# Designing a minibinder against a mobile element protein

The target is a mobile element protein from Candidatus Enterovibrio escacola.

Target sequence: MTNILNWPDYNVSQVHESEYDYQVYAELKCPPSFCIHCYTSDLVGFGKRTEILMDIPMHGKRVGIHLNRKRFKCQSCNKTFYELVSRKDEKRRMTKRLIEYIERES

Starting binder sequence: GHHEIFEVIVPEDASPDEIDDRIESEIESRGFEPSNEGNEYNYPLQIASLRVFDKRLRRYANIELRREGDKWIATVIN

In silico complex, binder last:
């Protein structure tokens, strides 16, 4: 499958094209090894969250990335956390590369 | 059956983390315990589905949520 995303740490499961956009569905390849709160390795799965990020347009169409973020529970401290997404801006629901693109063009 | 309905009020600018926390806190305050399976938040569609244990009735249920404006409407399905 052609990787429109070009993020080597993510698997792309689907790419849907419509008249005005591409919708890319992706998830992280490798789960976390350690709890982000207490740093033990005693983790179990605890659900998931799907979020959408806007990315740089392609072929005149908008690009939306549907991220499937897995959630984990630490059995040592009982806290939960989602997989970190280092490539996104948390407030603007955009990839960092889209933000950089917009800032260069303004 | 009977379908219990309740609302979860969230700030207009709440992040997904804040929304998750508020929904789960409200569910827990009502005597439910979220399970580690079937819990899904879908922010593109503004819906969520949680598998919970009802501590008072000692049985499982599903809670289905849909965002409507500044709140999430939750339906308890036995």
């Amino acid at each position: 499958m052609t990787n429109i995303l070009n993020w080597p740490d993510y698997n792309v499961s689907q790419v849907h094209e419509s008249e005005y956009d591409y919708q890319v569905y992706a998830e992280l390849k490798c789960p976390p090894s350690f709890c982000i709160h207490c740093y033990t390795s005693d983790l179990v799965g605890f659900g998931k969250r799907t979020e959408i990020l806007m990315d740089i347009p392609m072929h005149g169409k908008r690009v939306g990335i549907h991220l499937n973020r897995k959630r984990f529970k630490c059995q040592s401290c009982n806290k939960t956390f989602y997989e970190l997404v280092s490539r996104k801006d948390e407030k603007r629901r955009m990839t960092k590369r889209l933000i950089e693109y917009i800032e260069r063009e303004s | 059956g009977h379908h219990e309905i309740f609302e979860v009020i969230v700030p207009e600018d709440a992040s997904p983390d804040e929304i998750d926390d508020r929904i789960e806190s409200e569910i827990e305050s009502r005597g439910f315990e979220p399970s580690n399976e079937g819990n899904e938040y879908n922010y593109p569609l503004q819906i969520a589905s949680l598998r919970v244990f009802d501590k008072r009735l000692r049985r499982y249920a599903n809670i289905e949520l849909r965002r409507e404006g500044d709140k999430w409407i939750a339906t308890v399905i036995n």

All structures and outcomes described here are model predictions, and none has been checked by experiment.

## The first helix and the loops

The first candidate combined E24Y and S35L. Binder Glu24, in the first helix, had formed a salt bridge with target Arg71, while loop residue Ser35 had grazed target Phe46. Computed binding went down sharply, leaving no reliable pose. Tyrosine cannot replace the negative charge, but the leucine may also have been responsible.

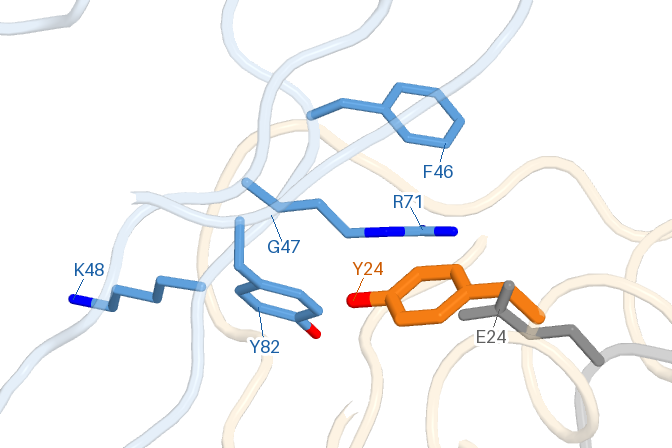
E24Y near target Phe46, Arg71 and Tyr82, with the old side chain gray, the new one orange and target residues blue. Each close-up shows one of several predicted models, with close polar atoms joined by dashes; the discussion ignores those that don't recur across predictions.

Next came P16N and Y43F. Binder Pro16 had touched target Arg49 and made a backbone hydrogen bond to it; Tyr43 had rested against the same arginine and bonded, backbone to backbone, with target Thr50. The prediction was essentially unchanged, and the starting design stayed. Asn16 hydrogen-bonded to target Glu51 instead, while Phe43 kept the tyrosine's contacts, suggesting that the hydroxyl was dispensable.

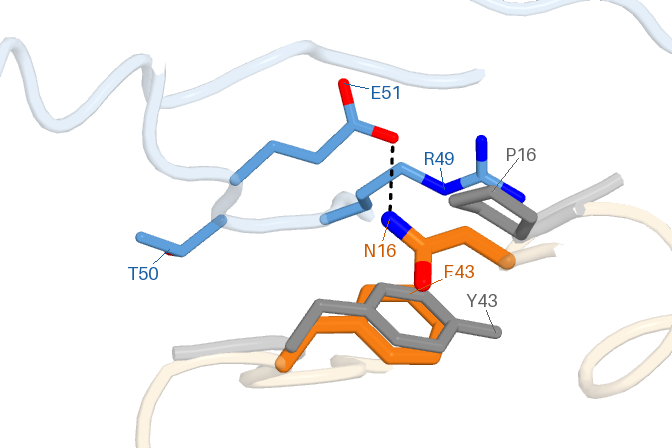
Y43F and P16N with target Arg49, Thr50 and Glu51.

D20A was paired with Y43K. Besides the Tyr43 ring, this removed binder Asp20, which had formed a salt bridge with target Arg49 and a hydrogen bond with target Tyr82. The candidate was far inferior by the score and could not be placed with confidence. Losing an acid and adding a base beside an arginine could each be costly.

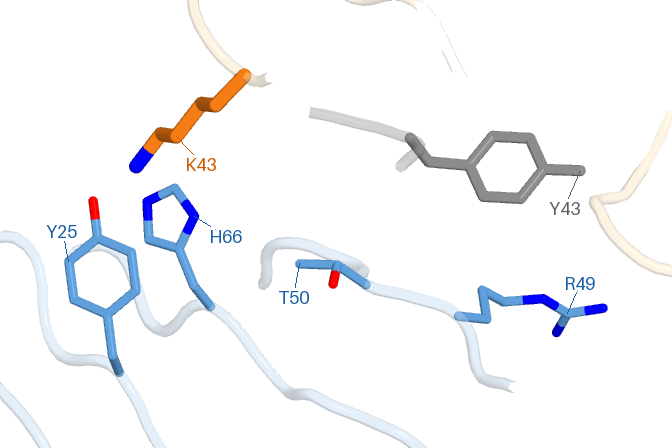
Y43K overlaid on the earlier pose, near target Arg49 and Thr50.

D20E alone lengthened that acidic partner of target Arg49 and Tyr82 by a methylene group. It came out far ahead in the prediction and became the best design so far. Glu20 kept the salt bridge and hydrogen bond and also lay against Tyr82. Its extra reach probably improved the fit without sacrificing charge.

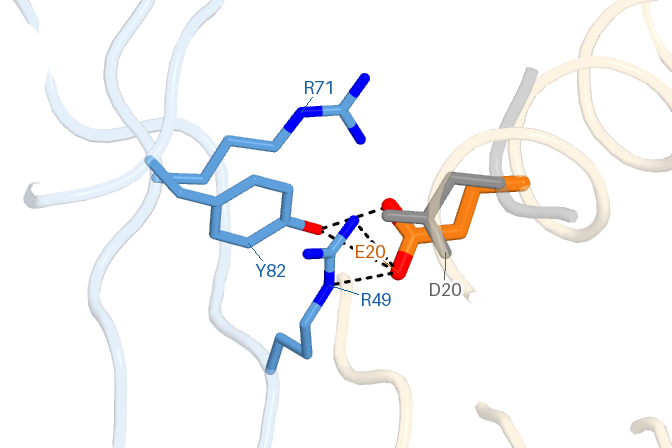
D20E with target Arg49, Arg71 and Tyr82.

## The paired strand and the acidic side chains

E24Q and Y41R were tried together. Binder Glu24 had paired with target Arg71, and the backbone of Tyr41, in the third strand, had hydrogen-bonded to the backbone of target Lys48 and Thr50. Computed binding fell steeply, with no dependable pose. Both replacements made the binder more positive opposite a basic surface.

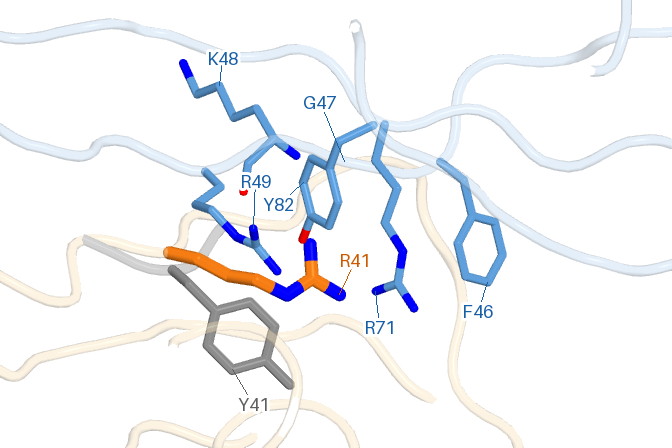
Y41R overlaid on the earlier pose, near target Lys48, Arg49 and Arg71.

Y41R was then made alone, at the same position facing the target strand. It too was far inferior by the score and lacked a credible pose, so it needed no help from E24Q. Arginine can make the same backbone bonds, which points to the side chain: it may have been repelled by the target's basic residues, or the ring may have supported the interface.

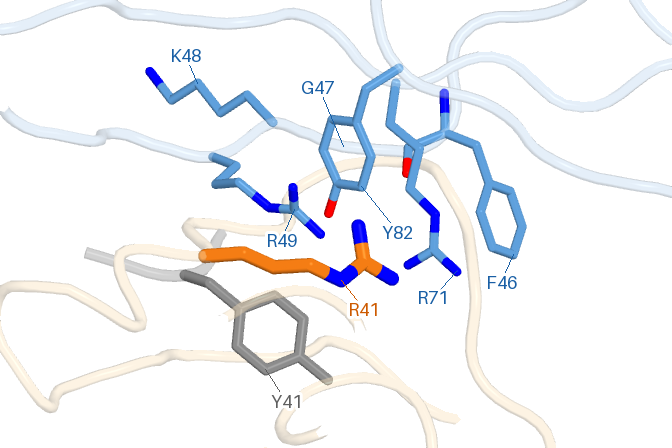
Y41R overlaid on the earlier pose, with target Phe46, Lys48, Arg49 and Arg71.

Another candidate joined E20D to P44M. Binder Glu20 had engaged target Arg49 and Tyr82, and loop residue Pro44 had nestled against target Thr50, Glu51, Ile52 and His66. It finished far behind in the prediction, its placement uncertain. Returning to aspartate presumably surrendered the earlier gain, but the starting design had docked with Asp20, so losing the compact, rigid proline may have added to the damage.

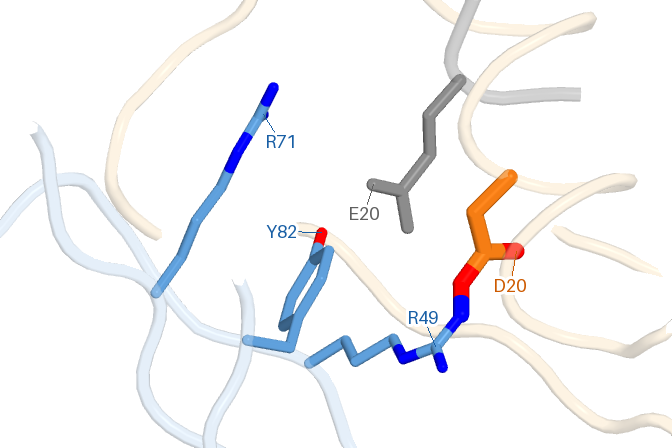
E20D with target Arg49, Arg71 and Tyr82.

D17L and P34G replaced binder Asp17, a helix residue salt-bridged to target Arg49, and Pro34, a second-strand residue that had brushed target Phe46. Computed binding dropped greatly. Leu17 only skimmed Arg49, and Gly34 made no lasting contact. The missing salt bridge and a more flexible backbone were both plausible causes.

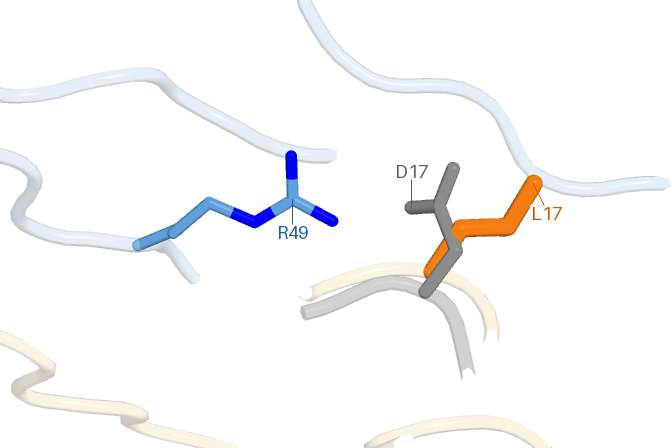
D17L beside target Arg49.

E40P changed a third-strand binder residue that had lain against target Lys48. The result was much inferior by the score, with no trustworthy pose. Proline lacks an amide hydrogen and restricts the backbone, so it may have distorted the paired strand as well as removing a negative charge.

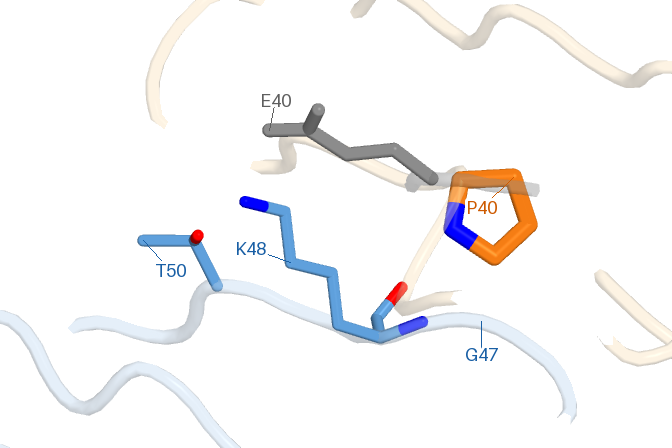
E40P overlaid on the earlier pose, near target Gly47, Lys48 and Thr50.

## The loops and helix position 20

R56K altered a binder loop residue with no consistent target contact. Computed binding hardly moved, and the replacement was not kept. Lys56 also stayed clear of the target, as might be expected of a conservative exchange outside the interface.

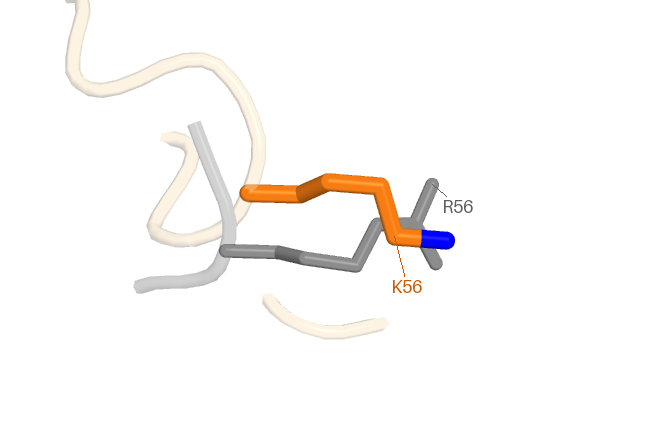
R56K, with no target residue close enough to be drawn.

E20H and E40A removed the binder glutamates that had met target Arg49 and Tyr82, and target Lys48, respectively. The candidate came out far behind in the prediction, without a convincing pose. Weaker electrostatic attraction was a likely reason, though the replacements' shares could not be separated.

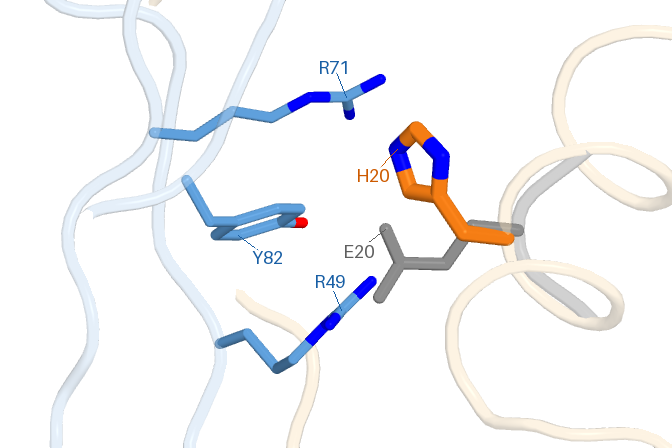
E20H overlaid on the earlier pose, near target Arg49, Arg71 and Tyr82.

S35V and N36H changed the binder loop beside target Phe46, which Ser35 had grazed and Asn36 had touched more fully. The candidate was about level by the score and was set aside. Val35 remained marginal, while His36 kept the Phe46 contact and added a backbone hydrogen bond with target Gly47. That extra bond brought no evident gain.

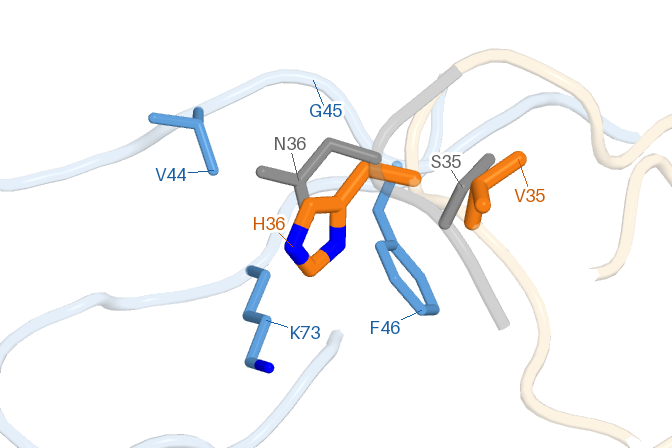
N36H and S35V near target Gly45, Phe46 and Lys73.

E20D returned with N36V, shortening the binder's partner for target Arg49 and Tyr82 and replacing the asparagine against target Phe46. Computed binding went far down, and no pose was reliable. The shorter acid probably contributed, and the branched valine may have suited the loop poorly.

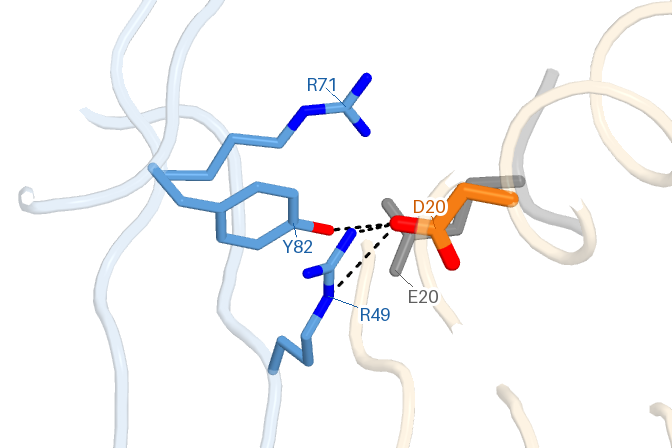
E20D beside target Arg49, Arg71 and Tyr82.

## Around target Phe46 and Arg71

P16N was next combined with N39P. Binder Pro16 had rested against target Arg49, and loop residue Asn39 had made a backbone hydrogen bond with target Lys48. This candidate was superior by the score, and both replacements passed into the best design so far.

Asn16 again bonded to target Glu51. Pro39 preserved the Lys48 bond and settled against target Phe46 and Arg71. Elsewhere in the binder, Glu20 gained a salt bridge with Arg71 and Glu37 a backbone bond with target Gly47, while Asn36 left Phe46. Since the earlier candidate with P16N had made no headway, a loop organized by proline was the likelier explanation, although N39P was not tried alone.

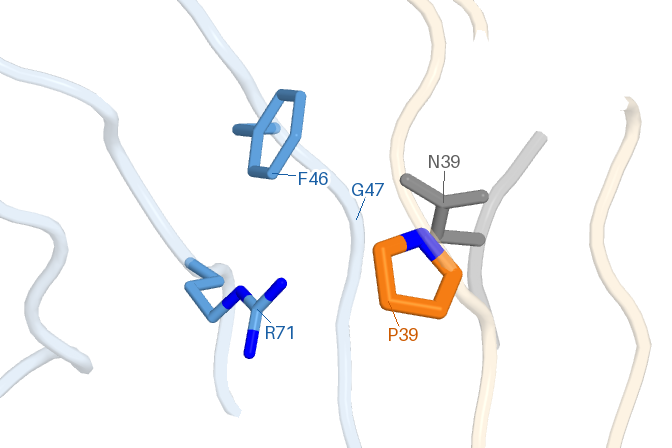
N39P with target Phe46, Gly47 and Arg71.

G38A added a methyl group to binder Gly38, which had lightly touched target Phe46 and Gly47. It fell far behind in the prediction. Ala38 made the same faint contacts, but binder Glu37 lost its bond with Gly47, and Pro44 its contact with target Glu51. The loop may have needed a backbone shape that glycine adopts more easily.

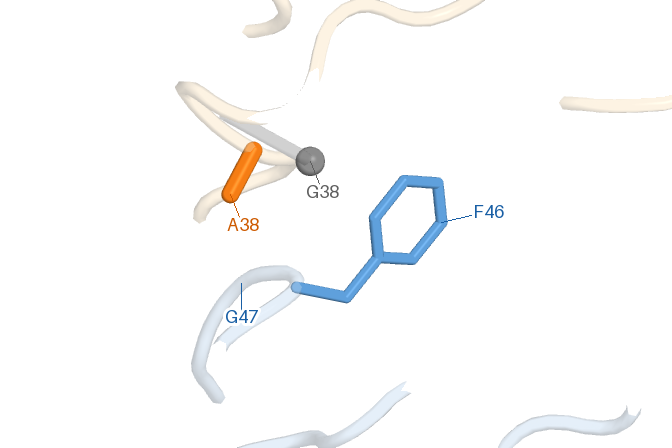
G38A beside target Phe46 and Gly47.

G38A was also tried with E24Q, which neutralized the binder's Glu24, a salt-bridge partner of target Arg71. Computed binding again declined steeply. Ala38 now pressed against target Phe46, but Gln24 made no persistent contact, binder Glu20 and Pro39 both lost Arg71, and the Glu37 bond with target Gly47 disappeared. Because G38A was already costly alone, the effect of E24Q remained uncertain.

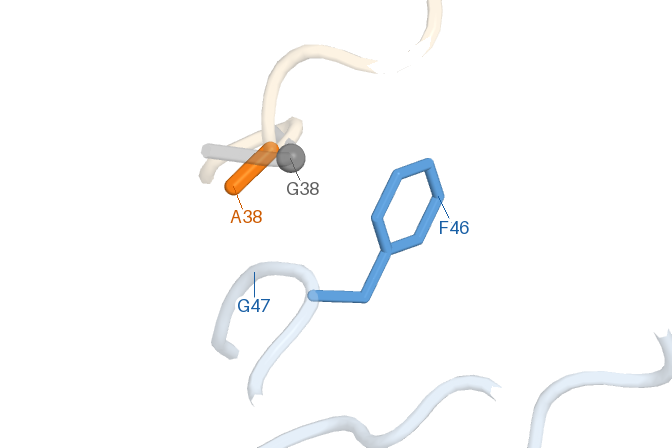
G38A with target Phe46 and Gly47.

E20H by itself replaced the binder glutamate that now spanned target Arg49 and Arg71 and contacted Tyr82. The candidate was greatly inferior by the score, and its position could not be established. A largely neutral histidine presumably could not satisfy the arginines as a carboxylate had.

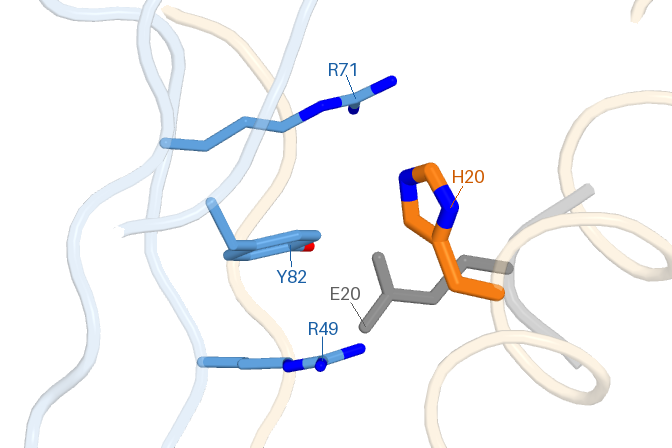
E20H with target Arg49, Arg71 and Tyr82.

P39E exchanged the binder proline that had sat against target Phe46 and Arg71 and bonded to the Lys48 backbone. It came out far behind in the prediction. Glu39 kept the Lys48 bond and formed a salt bridge with Arg71, but the pose shifted, the ring's contacts vanished, and binder Glu37 lost its bond with target Gly47. Shape and rigidity apparently mattered more here than added charge.

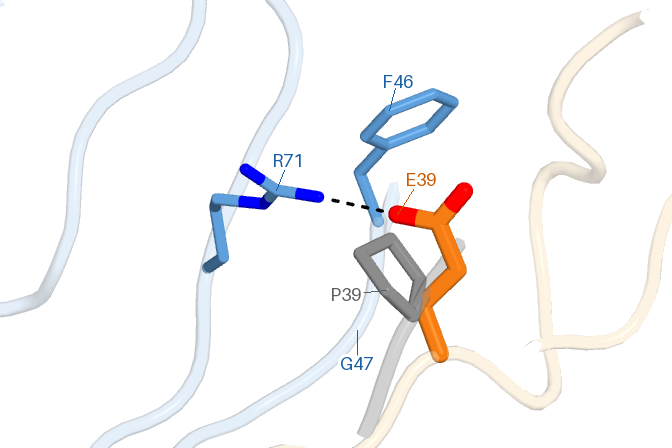
P39E with target Phe46, Gly47 and Arg71.

## What the target wants from a binder

The best design overall carried P16N, D20E and N39P. It was far superior to the starting design by the score, with a confidently predicted interface.

Final binder sequence: GHHEIFEVIVPEDASNDEIEDRIESEIESRGFEPSNEGPEYNYPLQIASLRVFDKRLRRYANIELRREGDKWIATVIN

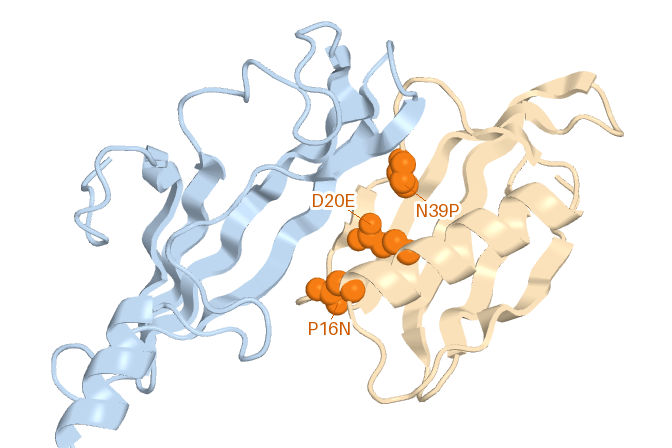
The final complex, with the target pale blue, the binder pale orange and side chains differing from the start as orange spheres.

The predictions favor an acidic helix facing target Arg49 and Arg71. Binder position 20 had the clearest preference: glutamate, which reached both arginines and target Tyr82 in the final model, outperformed aspartate and histidine. Asp17 and Glu24 supplied further salt bridges and appear worth keeping, although neither was replaced alone.

They also favor backbone pairing with target Gly47, Lys48 and Thr50, through binder residues 37, 39, 41 and 43. The loop did best with glycine at 38 and proline at 39, its ring against target Phe46 and Arg71. Aromatic side chains at 41 and 43 lay along target Arg49, with phenylalanine apparently acceptable at 43. Glu40 met target Lys48, and Pro44 fitted against the patch around target Ile52. Binder positions 16 and 56 seemed more tolerant.

The models argue against removing the interface acids, adding positive charge near the target's basic residues, putting proline at strand position 40, or enlarging Gly38. A new salt bridge or hydrogen bond did not guarantee better predicted binding, especially when the surrounding fit was disturbed.